The target is a glutaredoxin-like protein from Euteleostomi.

Target sequence: MLQLIFDQKARSSGLLMIKRFFLSQRERPVLTLFTKNPCPLCDEAKKTLAPYMDRFVLEQVDITQPENAAWYDRYKYDIPVFHLNGQFLMMHRVNIKTLEKHLGKLEQQHK

Starting minibinder sequence: QDPIAVYREMARLAKENDFDEVRRVAEEYLRQGGDIDDLLTALELLGNEMPDKEAEFDAVIEALQ

Predicted structure:
Amino acid sequence: MLQLIFDQKARSSGLLMIKRFFLSQRERPVLTLFTKNPCPLCDEAKKTLAPYMDRFVLEQVDITQPENAAWYDRYKYDIPVFHLNGQFLMMHRVNIKTLEKHLGKLEQQHK
Amino acid sequence: QDPIAVYREMARLAKENDFDEVRRVAEEYLRQGGDIDDLLTALELLGNEMPDKEAEFDAVIEALQ
């Protein structure tokens, strides 16, 4: 009885830490890359983003897919386009100065 | 109000060194209901892309705040 209660508490504590780890990763801002295939500028942008990948979740939206026709109409001449948490951030290439500023601002808000 | 469209227009005007018109276009974007944070981000991007004109873009940013 007592040993089983301690085992449940230990398992609950471990599960809580695992849940906090996963929730913490899910709380990172979402950087959305509007892209297509092929897109050499998008490929270069992802190389530039590589050192920062732990600071956001990368979501890729292929604007040529039928469900993304509105994004195609808006962005077809400006790919790659980036949104941060759904808000326009930058286009054509990664601007590291802008990226770091806006990531830093969001990270300060989570203190 | 499209932040990419206003970015392109301000970029064209900045290449002509017409920063009075850059400011007018930025103010019109806001008057039409454009998002101030999108506009400030666009101006910031332009200053980063045209470092020889960064002071002029910063002056526009300051005037909008």
């Amino acid at each position: 009885m007592l040993q089983l209660i301690f085992d449940q508490k230990a398992r609950s504590s471990g599960l809580l830490m695992i849940k906090r780890f996963f929730l913490s990763q899910r709380e990172r801002p979402v950087l959305t890359l509007f892209t297509k295939n092929p897109c050499p500028l998008c490929d270069e942008a992802k190389k530039t983003l590589a050192p920062y990948m732990d600071r956001f979740v990368l979501e890729q939206v292929d604007i040529t897919q039928p469900e993304n026709a509105a994004w195609y109409d808006r962005y077809k001449y400006d790919i790659p386009v980036f949104h941060l948490n759904g808000q326009f951030l930058m286009m054509h290439r990664v601007n590291i100065k802008t990226l770091e500023k806006h990531l830093g601002k969001l990270e300060q808000q989570h203190k | 109000q499209d932040p990419i469209a206003v970015y392109r227009e301000m970029a064209r005007l900045a290449k002509e060194n017409d920063f009075d018109e850059v400011r007018r276009v930025a103010e019109e974007y806001l008057r039409q209901g454009g998002d101030i944070d999108d506009l400030l981000t666009a101006l910031e991007l332009l200053g980063n892309e045209m470092p020889d004109k960064e002071a002029e873009f910063d002056a526009v940013i300051e005037a909008l705040q």

Every structure and outcome described here is a computed prediction, and none has been measured.

## Round 1: positions 4 and 44

Would changing the binder's isoleucine 4 to lysine and glutamate 44 to tryptophan make a stronger or a weaker candidate?

Result: Much weaker, the prediction suggests. Ile4 originally nestles among the target's Tyr75, Asp78, Val81, Phe88 and Met91, while Glu44 forms a salt bridge with target Lys101 and a hydrogen bond to His102. The variant cannot be placed reliably on the target. A charge in a largely oily patch could be responsible, as could the lost salt bridge.

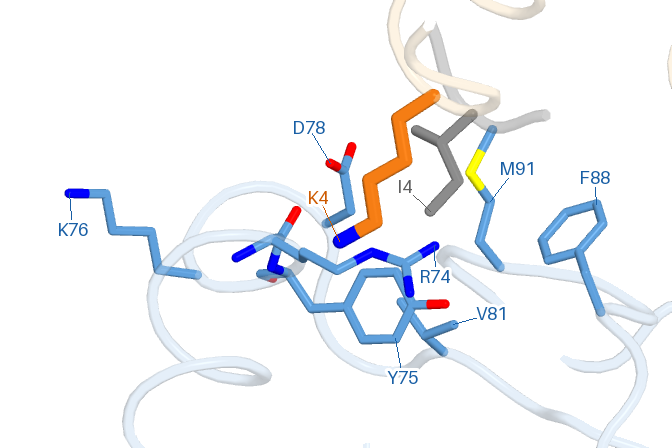
Isoleucine 4 to lysine, overlaid on the earlier pose, with the old side chain gray, the new one orange, and target residues including Tyr75, Asp78 and Met91 blue. The close-ups each come from a single predicted structure, whose polar contacts are dashed; the text counts only contacts that most of the models share.

## Round 2: positions 44 and 45

Consider glutamate 44 to methionine with leucine 45 to methionine: better binder, worse binder, or equivalent?

Result: A far worse binder, as modelled. The binder's Leu45 normally rests against the target's Phe88, Met90, Asn95 and Thr98. Methionine is also hydrophobic, but it is more flexible, and it cannot replace the charge of Glu44. No dependable arrangement emerges, and either change could be at fault.

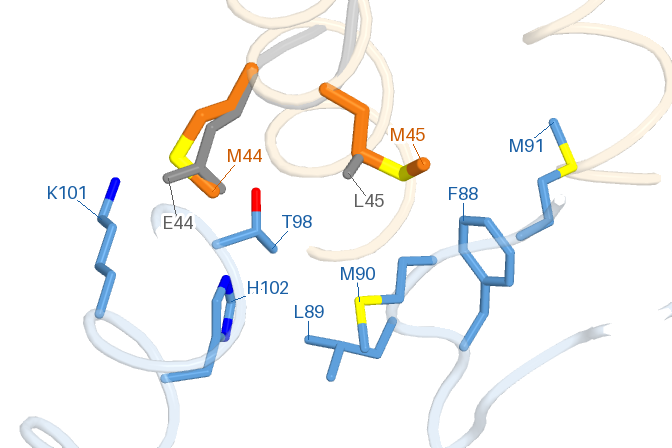
Glutamate 44 and leucine 45 to methionine, overlaid on the earlier pose near target Phe88, Met90 and Lys101.

## Round 3: position 7

Does changing tyrosine 7 to phenylalanine reduce binding to the target?

Result: Yes, predicted binding falls sharply. The binder's Tyr7 leans on target Met91. Phenylalanine keeps the ring and drops only the hydroxyl, yet the binder's placement becomes uncertain. The hydroxyl seems to matter, although the contacts do not show why.

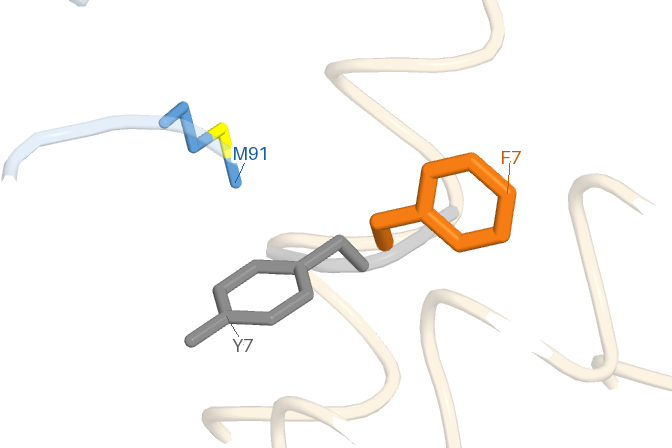
Tyrosine 7 to phenylalanine, overlaid on the earlier pose beside target Met91.

## Round 4: positions 38 and 44

Would a variant with aspartate 38 to histidine and glutamate 44 to histidine be a stronger or a weaker candidate?

Result: Far weaker, by the computation. The binder's Asp38 hydrogen-bonds to target Gln87, and its Glu44 pairs with target Lys101. With mostly neutral rings replacing these acids, no convincing complex forms. The loss cannot be assigned to either change alone, and the starting design stands.

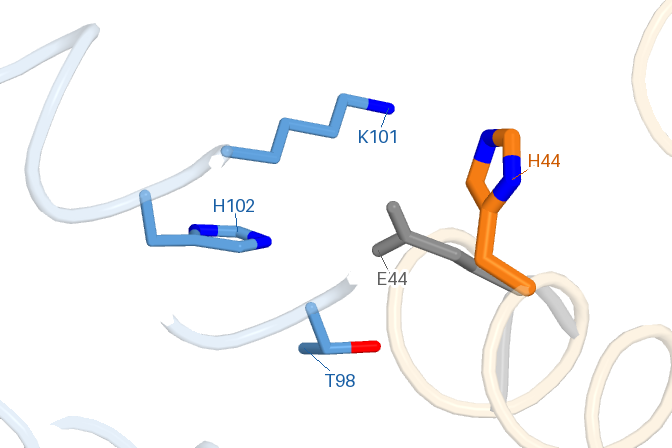
Glutamate 44 to histidine, overlaid on the earlier pose near target Thr98, Lys101 and His102.

## Round 5: position 4

How should we rate isoleucine 4 to alanine: better binder, worse binder, or equivalent?

Result: A much better binder in prediction. Ala4 still touches the target's Tyr75, Asp78 and Met91, but gives up Val81 and Phe88. Elsewhere, the binder's Arg8 now presses against target Asp78, and its Asp38 trades the bond to target Gln87 for a place against Phe88 and a hydrogen bond to that residue's backbone.

A smaller side chain plausibly lets the whole binder seat more comfortably, so a residue can touch less while the design improves. This becomes the best design so far, and Ala4 carries forward.

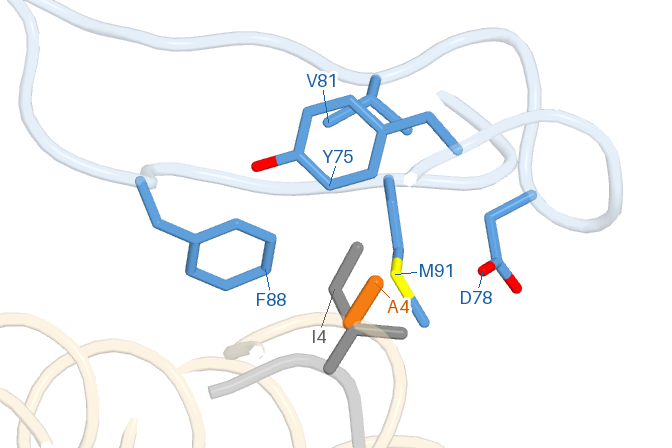
Isoleucine 4 to alanine among target Tyr75, Asp78, Val81, Phe88 and Met91.

## Round 6: position 48

Does changing asparagine 48 to tryptophan reduce binding?

Result: Yes, it greatly reduces modelled binding. The binder's Asn48 lies against target Lys97 and hydrogen-bonds to Thr98. Tryptophan leaves the binder without a trustworthy position, perhaps because its large ring fits poorly at this polar spot.

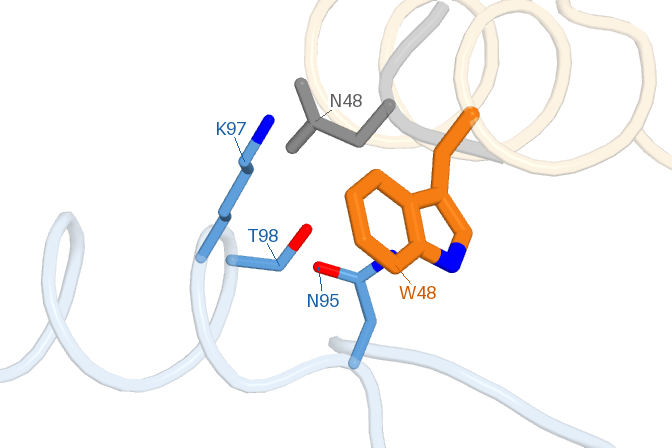
Asparagine 48 to tryptophan near target Asn95, Lys97 and Thr98.

## Round 7: position 48

Would asparagine 48 to aspartate give a stronger or a weaker candidate?

Result: Much weaker, it is predicted. Asp48 stays against target Lys97 and gains a salt bridge to it, but its hydrogen bond moves from Thr98 to Asn95. Farther away, the binder's Ala4 loses target Asp78, and its Asp38 slips from target Phe88 back to Gln87. In this design, the new charge pair may come at the cost of the overall seating.

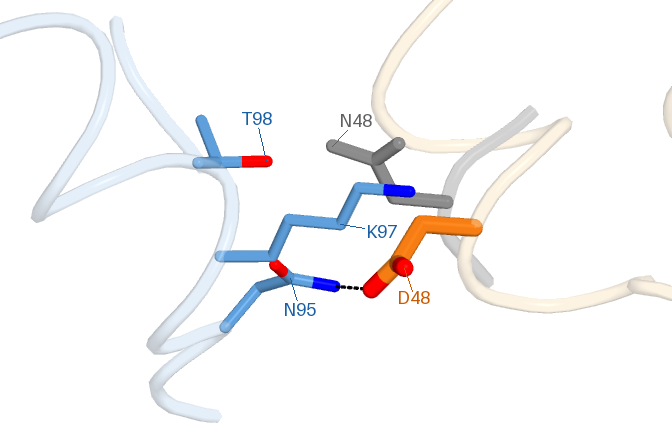
Asparagine 48 to aspartate near target Asn95, Lys97 and Thr98.

## Round 8: position 18

Take aspartate 18 to asparagine: better binder, worse binder, or equivalent?

Result: About equivalent, as computed. Position 18 sits in a binder loop, and neither side chain makes lasting contact with the target, which probably explains the indifference. The change is not kept.

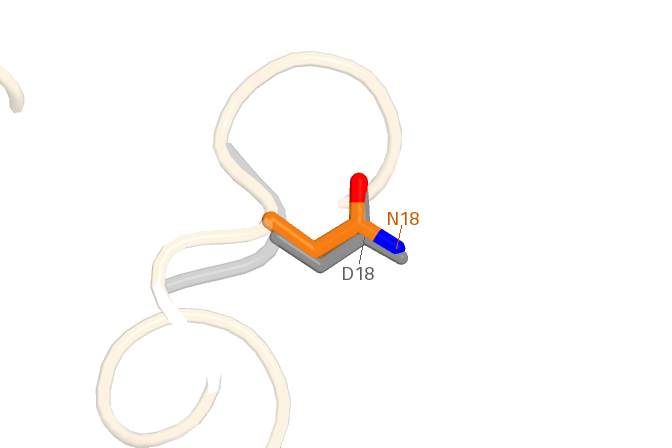
Aspartate 18 to asparagine, with no target residue near enough to draw.

## Round 9: positions 37 and 41

Does changing aspartate 37 to leucine and threonine 41 to asparagine reduce binding?

Result: No, it increases predicted binding. Both positions lie on the binder's third helix. Asp37 has no steady partner, whereas Leu37 reaches target Gln87. Thr41 rests on target Phe88 and Leu89, whereas Asn41 lets go of Leu89, stays against Phe88 and hydrogen-bonds to its backbone. The binder's Ala42 now meets that phenylalanine too.

An amide is well suited to the exposed backbone of a strand, but the changes arrive together and neither can claim the credit alone. Both join Ala4 in the best design so far.

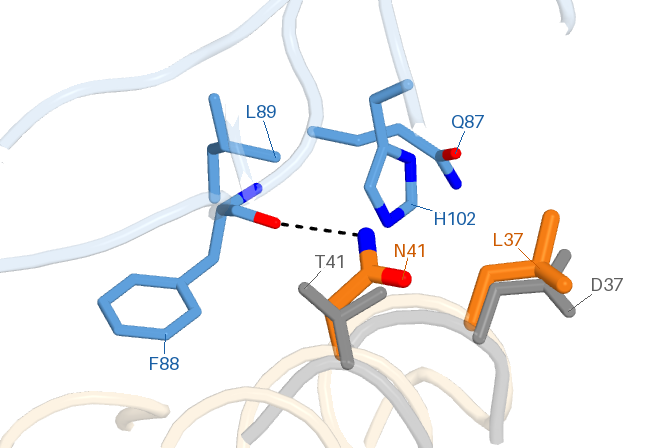
Aspartate 37 to leucine and threonine 41 to asparagine beside target Gln87, Phe88 and Leu89.

## Round 10: positions 2 and 38

Would aspartate 2 to tyrosine with aspartate 38 to tryptophan make a stronger or a weaker candidate?

Result: Far weaker is the prediction. Asp2, in a binder loop, touches target Arg74, and the binder's Asp38 bonds to the backbone of target Phe88. With aromatic rings at both positions, the docking is unreliable. Tryptophan may disrupt the backbone bond, though the tyrosine could also contribute.

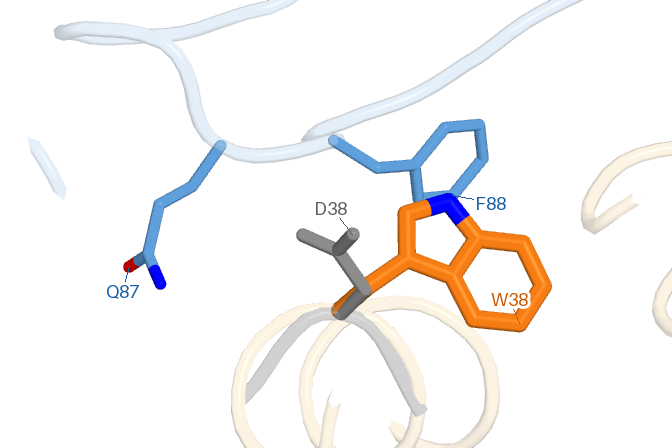
Aspartate 38 to tryptophan, overlaid on the earlier pose beside target Gln87 and Phe88.

## Round 11: positions 2 and 41

What about aspartate 2 to threonine with asparagine 41 to glycine: better binder, worse binder, or equivalent?

Result: A much worse binder, as modelled. No clear binding geometry remains. Glycine has no side chain to reproduce the hold of Asn41 on target Phe88, and it tends to destabilize helices. Threonine also removes a negative charge beside target Arg74, so the cause is unresolved.

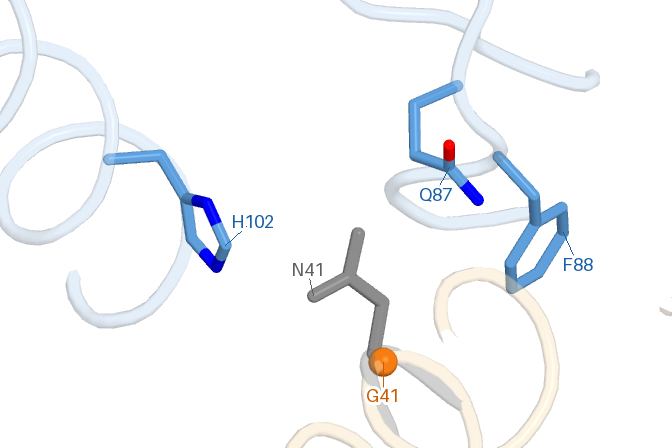
Asparagine 41 to glycine near target Gln87, Phe88 and His102.

## Round 12: position 45

Does changing leucine 45 to phenylalanine reduce binding?

Result: Yes, expected binding drops steeply. Leu45 fits among the target's Phe88, Met90, Asn95 and Thr98. The new ring keeps Met90 and Asn95 and reaches Met91, but loses Phe88 and Thr98. Since both side chains are hydrophobic, the difference probably lies in size and shape.

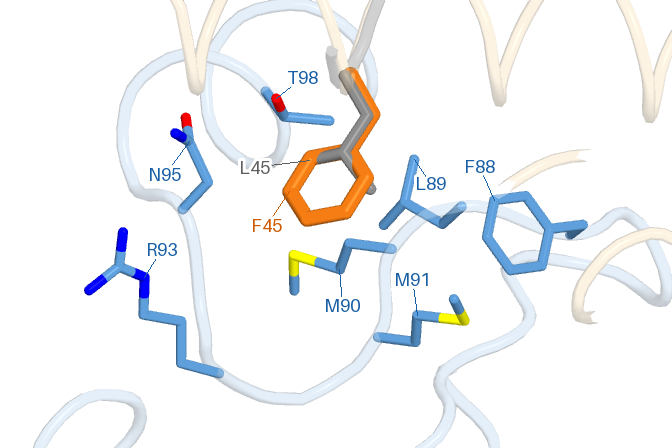
Leucine 45 to phenylalanine among target Phe88, Met90, Met91, Asn95 and Thr98.

## Round 13: positions 7 and 38

Would tyrosine 7 to phenylalanine with aspartate 38 to tyrosine yield a stronger or a weaker candidate?

Result: Much weaker, according to the prediction. The original residues contact target Met91 and Phe88 respectively, while the variant finds no settled position. Phe7 alone is damaging in round 3, so this round says little about Tyr38 except that it fails to compensate.

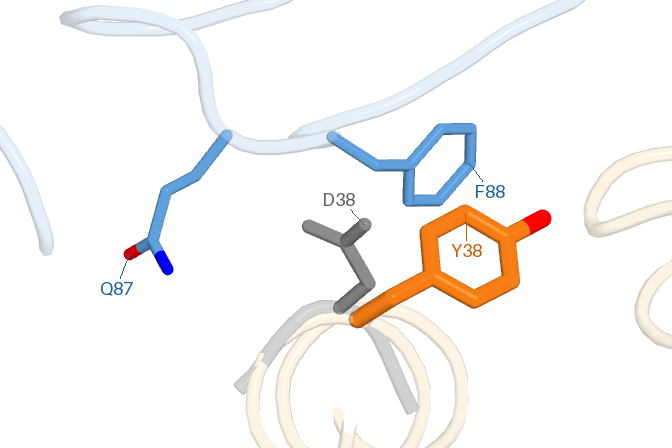
Aspartate 38 to tyrosine, overlaid on the earlier pose beside target Gln87 and Phe88.

## Round 14: position 48

Consider asparagine 48 to aspartate again, now that the binder carries Leu37 and Asn41: better, worse, or equivalent?

Result: Roughly equivalent in predicted binding. This time Asp48 keeps both the contact with target Lys97 and the hydrogen bond to Thr98, and adds salt bridges to Lys97 and Lys101. The binder's Glu49, however, loses its hydrogen bond to target Asn95.

Perhaps the changes from round 9 steady the helix enough to tolerate what is so costly in round 7. The effect of a change depends on the design around it. Asn48 stays.

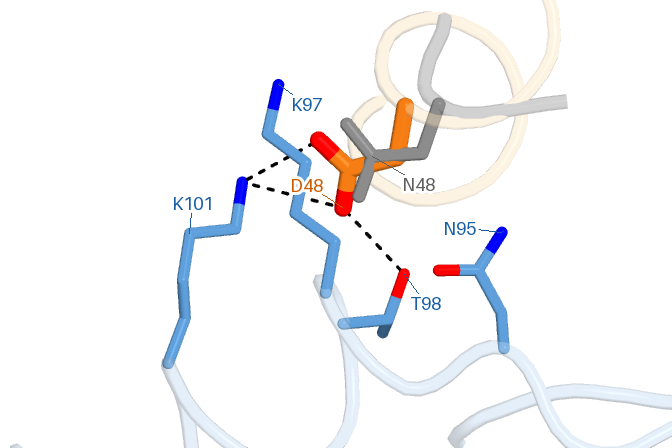
Asparagine 48 to aspartate near target Asn95, Lys97, Thr98 and Lys101.

## Round 15: position 38

Does changing aspartate 38 to valine reduce binding?

Result: Yes, computed binding is far lower. Valine's side chain cannot hydrogen-bond to the backbone of target Phe88, and it only grazes Gln87. The binder's Asp2 loses target Arg74, and its Ala4 loses target Asp78 and Met91. Meanwhile, binder Ala4 and Tyr7 meet target Phe88, and binder Asn41 meets target His102. Such widespread shifts suggest that Asp38 helps align the whole interface.

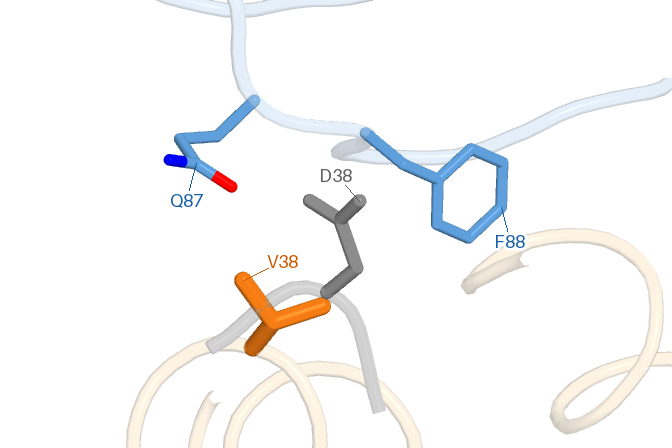
Aspartate 38 to valine beside target Gln87 and Phe88.

## Round 16: position 49

Would glutamate 49 to lysine make a stronger or a weaker candidate?

Result: Far weaker, the modelling suggests. Glu49 forms a salt bridge with target Arg93 and a hydrogen bond to Asn95. Lysine makes neither and merely brushes Asn95. Reversing the charge probably turns attraction to the arginine into repulsion.

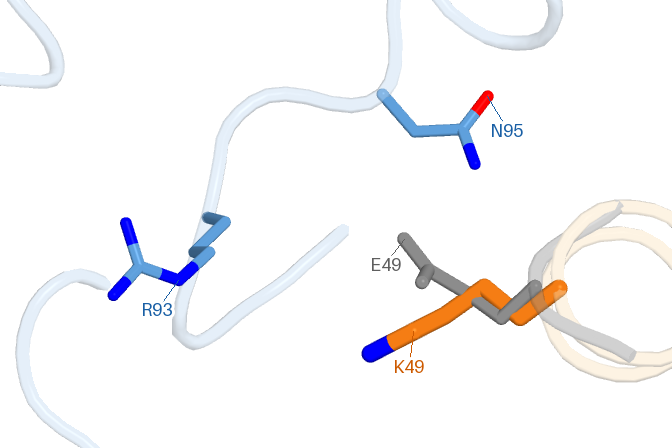
Glutamate 49 to lysine near target Arg93 and Asn95.

## Round 17: positions 4 and 7

How should we rate alanine 4 to tryptophan with tyrosine 7 to tryptophan: better binder, worse binder, or equivalent?

Result: A far worse binder in prediction. The binder's Ala4 sits against target Tyr75, Asp78 and Met91, and its Tyr7 shares that methionine. With both enlarged, no credible complex appears. Crowding would fit the benefit of shrinking position 4, though neither tryptophan is tested alone.

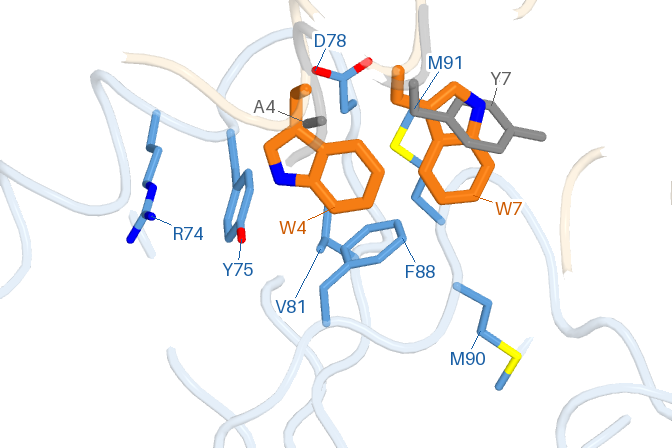
Alanine 4 and tyrosine 7 to tryptophan, overlaid on the earlier pose near target Tyr75, Asp78, Phe88 and Met91.

## What does this target want?

The best design overall comes from round 9 and combines isoleucine 4 to alanine, aspartate 37 to leucine and threonine 41 to asparagine. Its predicted binding is far better than that of the starting design, and its interface is modelled with confidence.

Final sequence: QDPAAVYREMARLAKENDFDEVRRVAEEYLRQGGDILDLLNALELLGNEMPDKEAEFDAVIEALQ

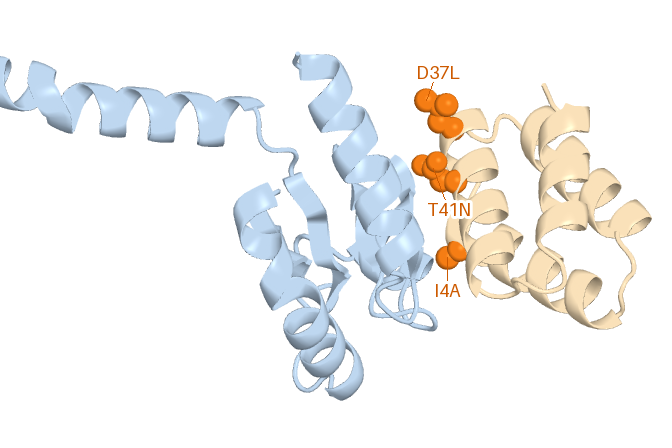
The final complex, with the target pale blue, the binder pale orange and the changed side chains as orange spheres.

On the binder's first helix, the predictions favor a small side chain at position 4, facing target Tyr75, Asp78 and Met91, and tyrosine over phenylalanine at position 7. The binder's Arg8 pairs with target Asp78, though it is never varied.

Along the target's strand at Gln87 and Phe88, they favor short polar side chains that can bond to the backbone, as the binder's Asp38 and Asn41 do. The evidence for Asn41 comes jointly with its neighbor Leu37. At binder position 45, leucine suits the patch around target Phe88 and Met90 much better than phenylalanine.

The target's positive charges are met by binder acids: Glu44 for Lys101, Glu49 for Arg93 and Glu54 for Lys97, with only Glu49 tested alone. Binder position 48 favors asparagine, and aspartate is tolerated only in the later design.

The predictions argue against bulky rings at binder positions 45 and 48, valine at 38 and a positive charge at 49. Large residues at 4 and 38, glycine at 41 and replacements for Glu44 also look risky, although that evidence comes mostly from paired changes.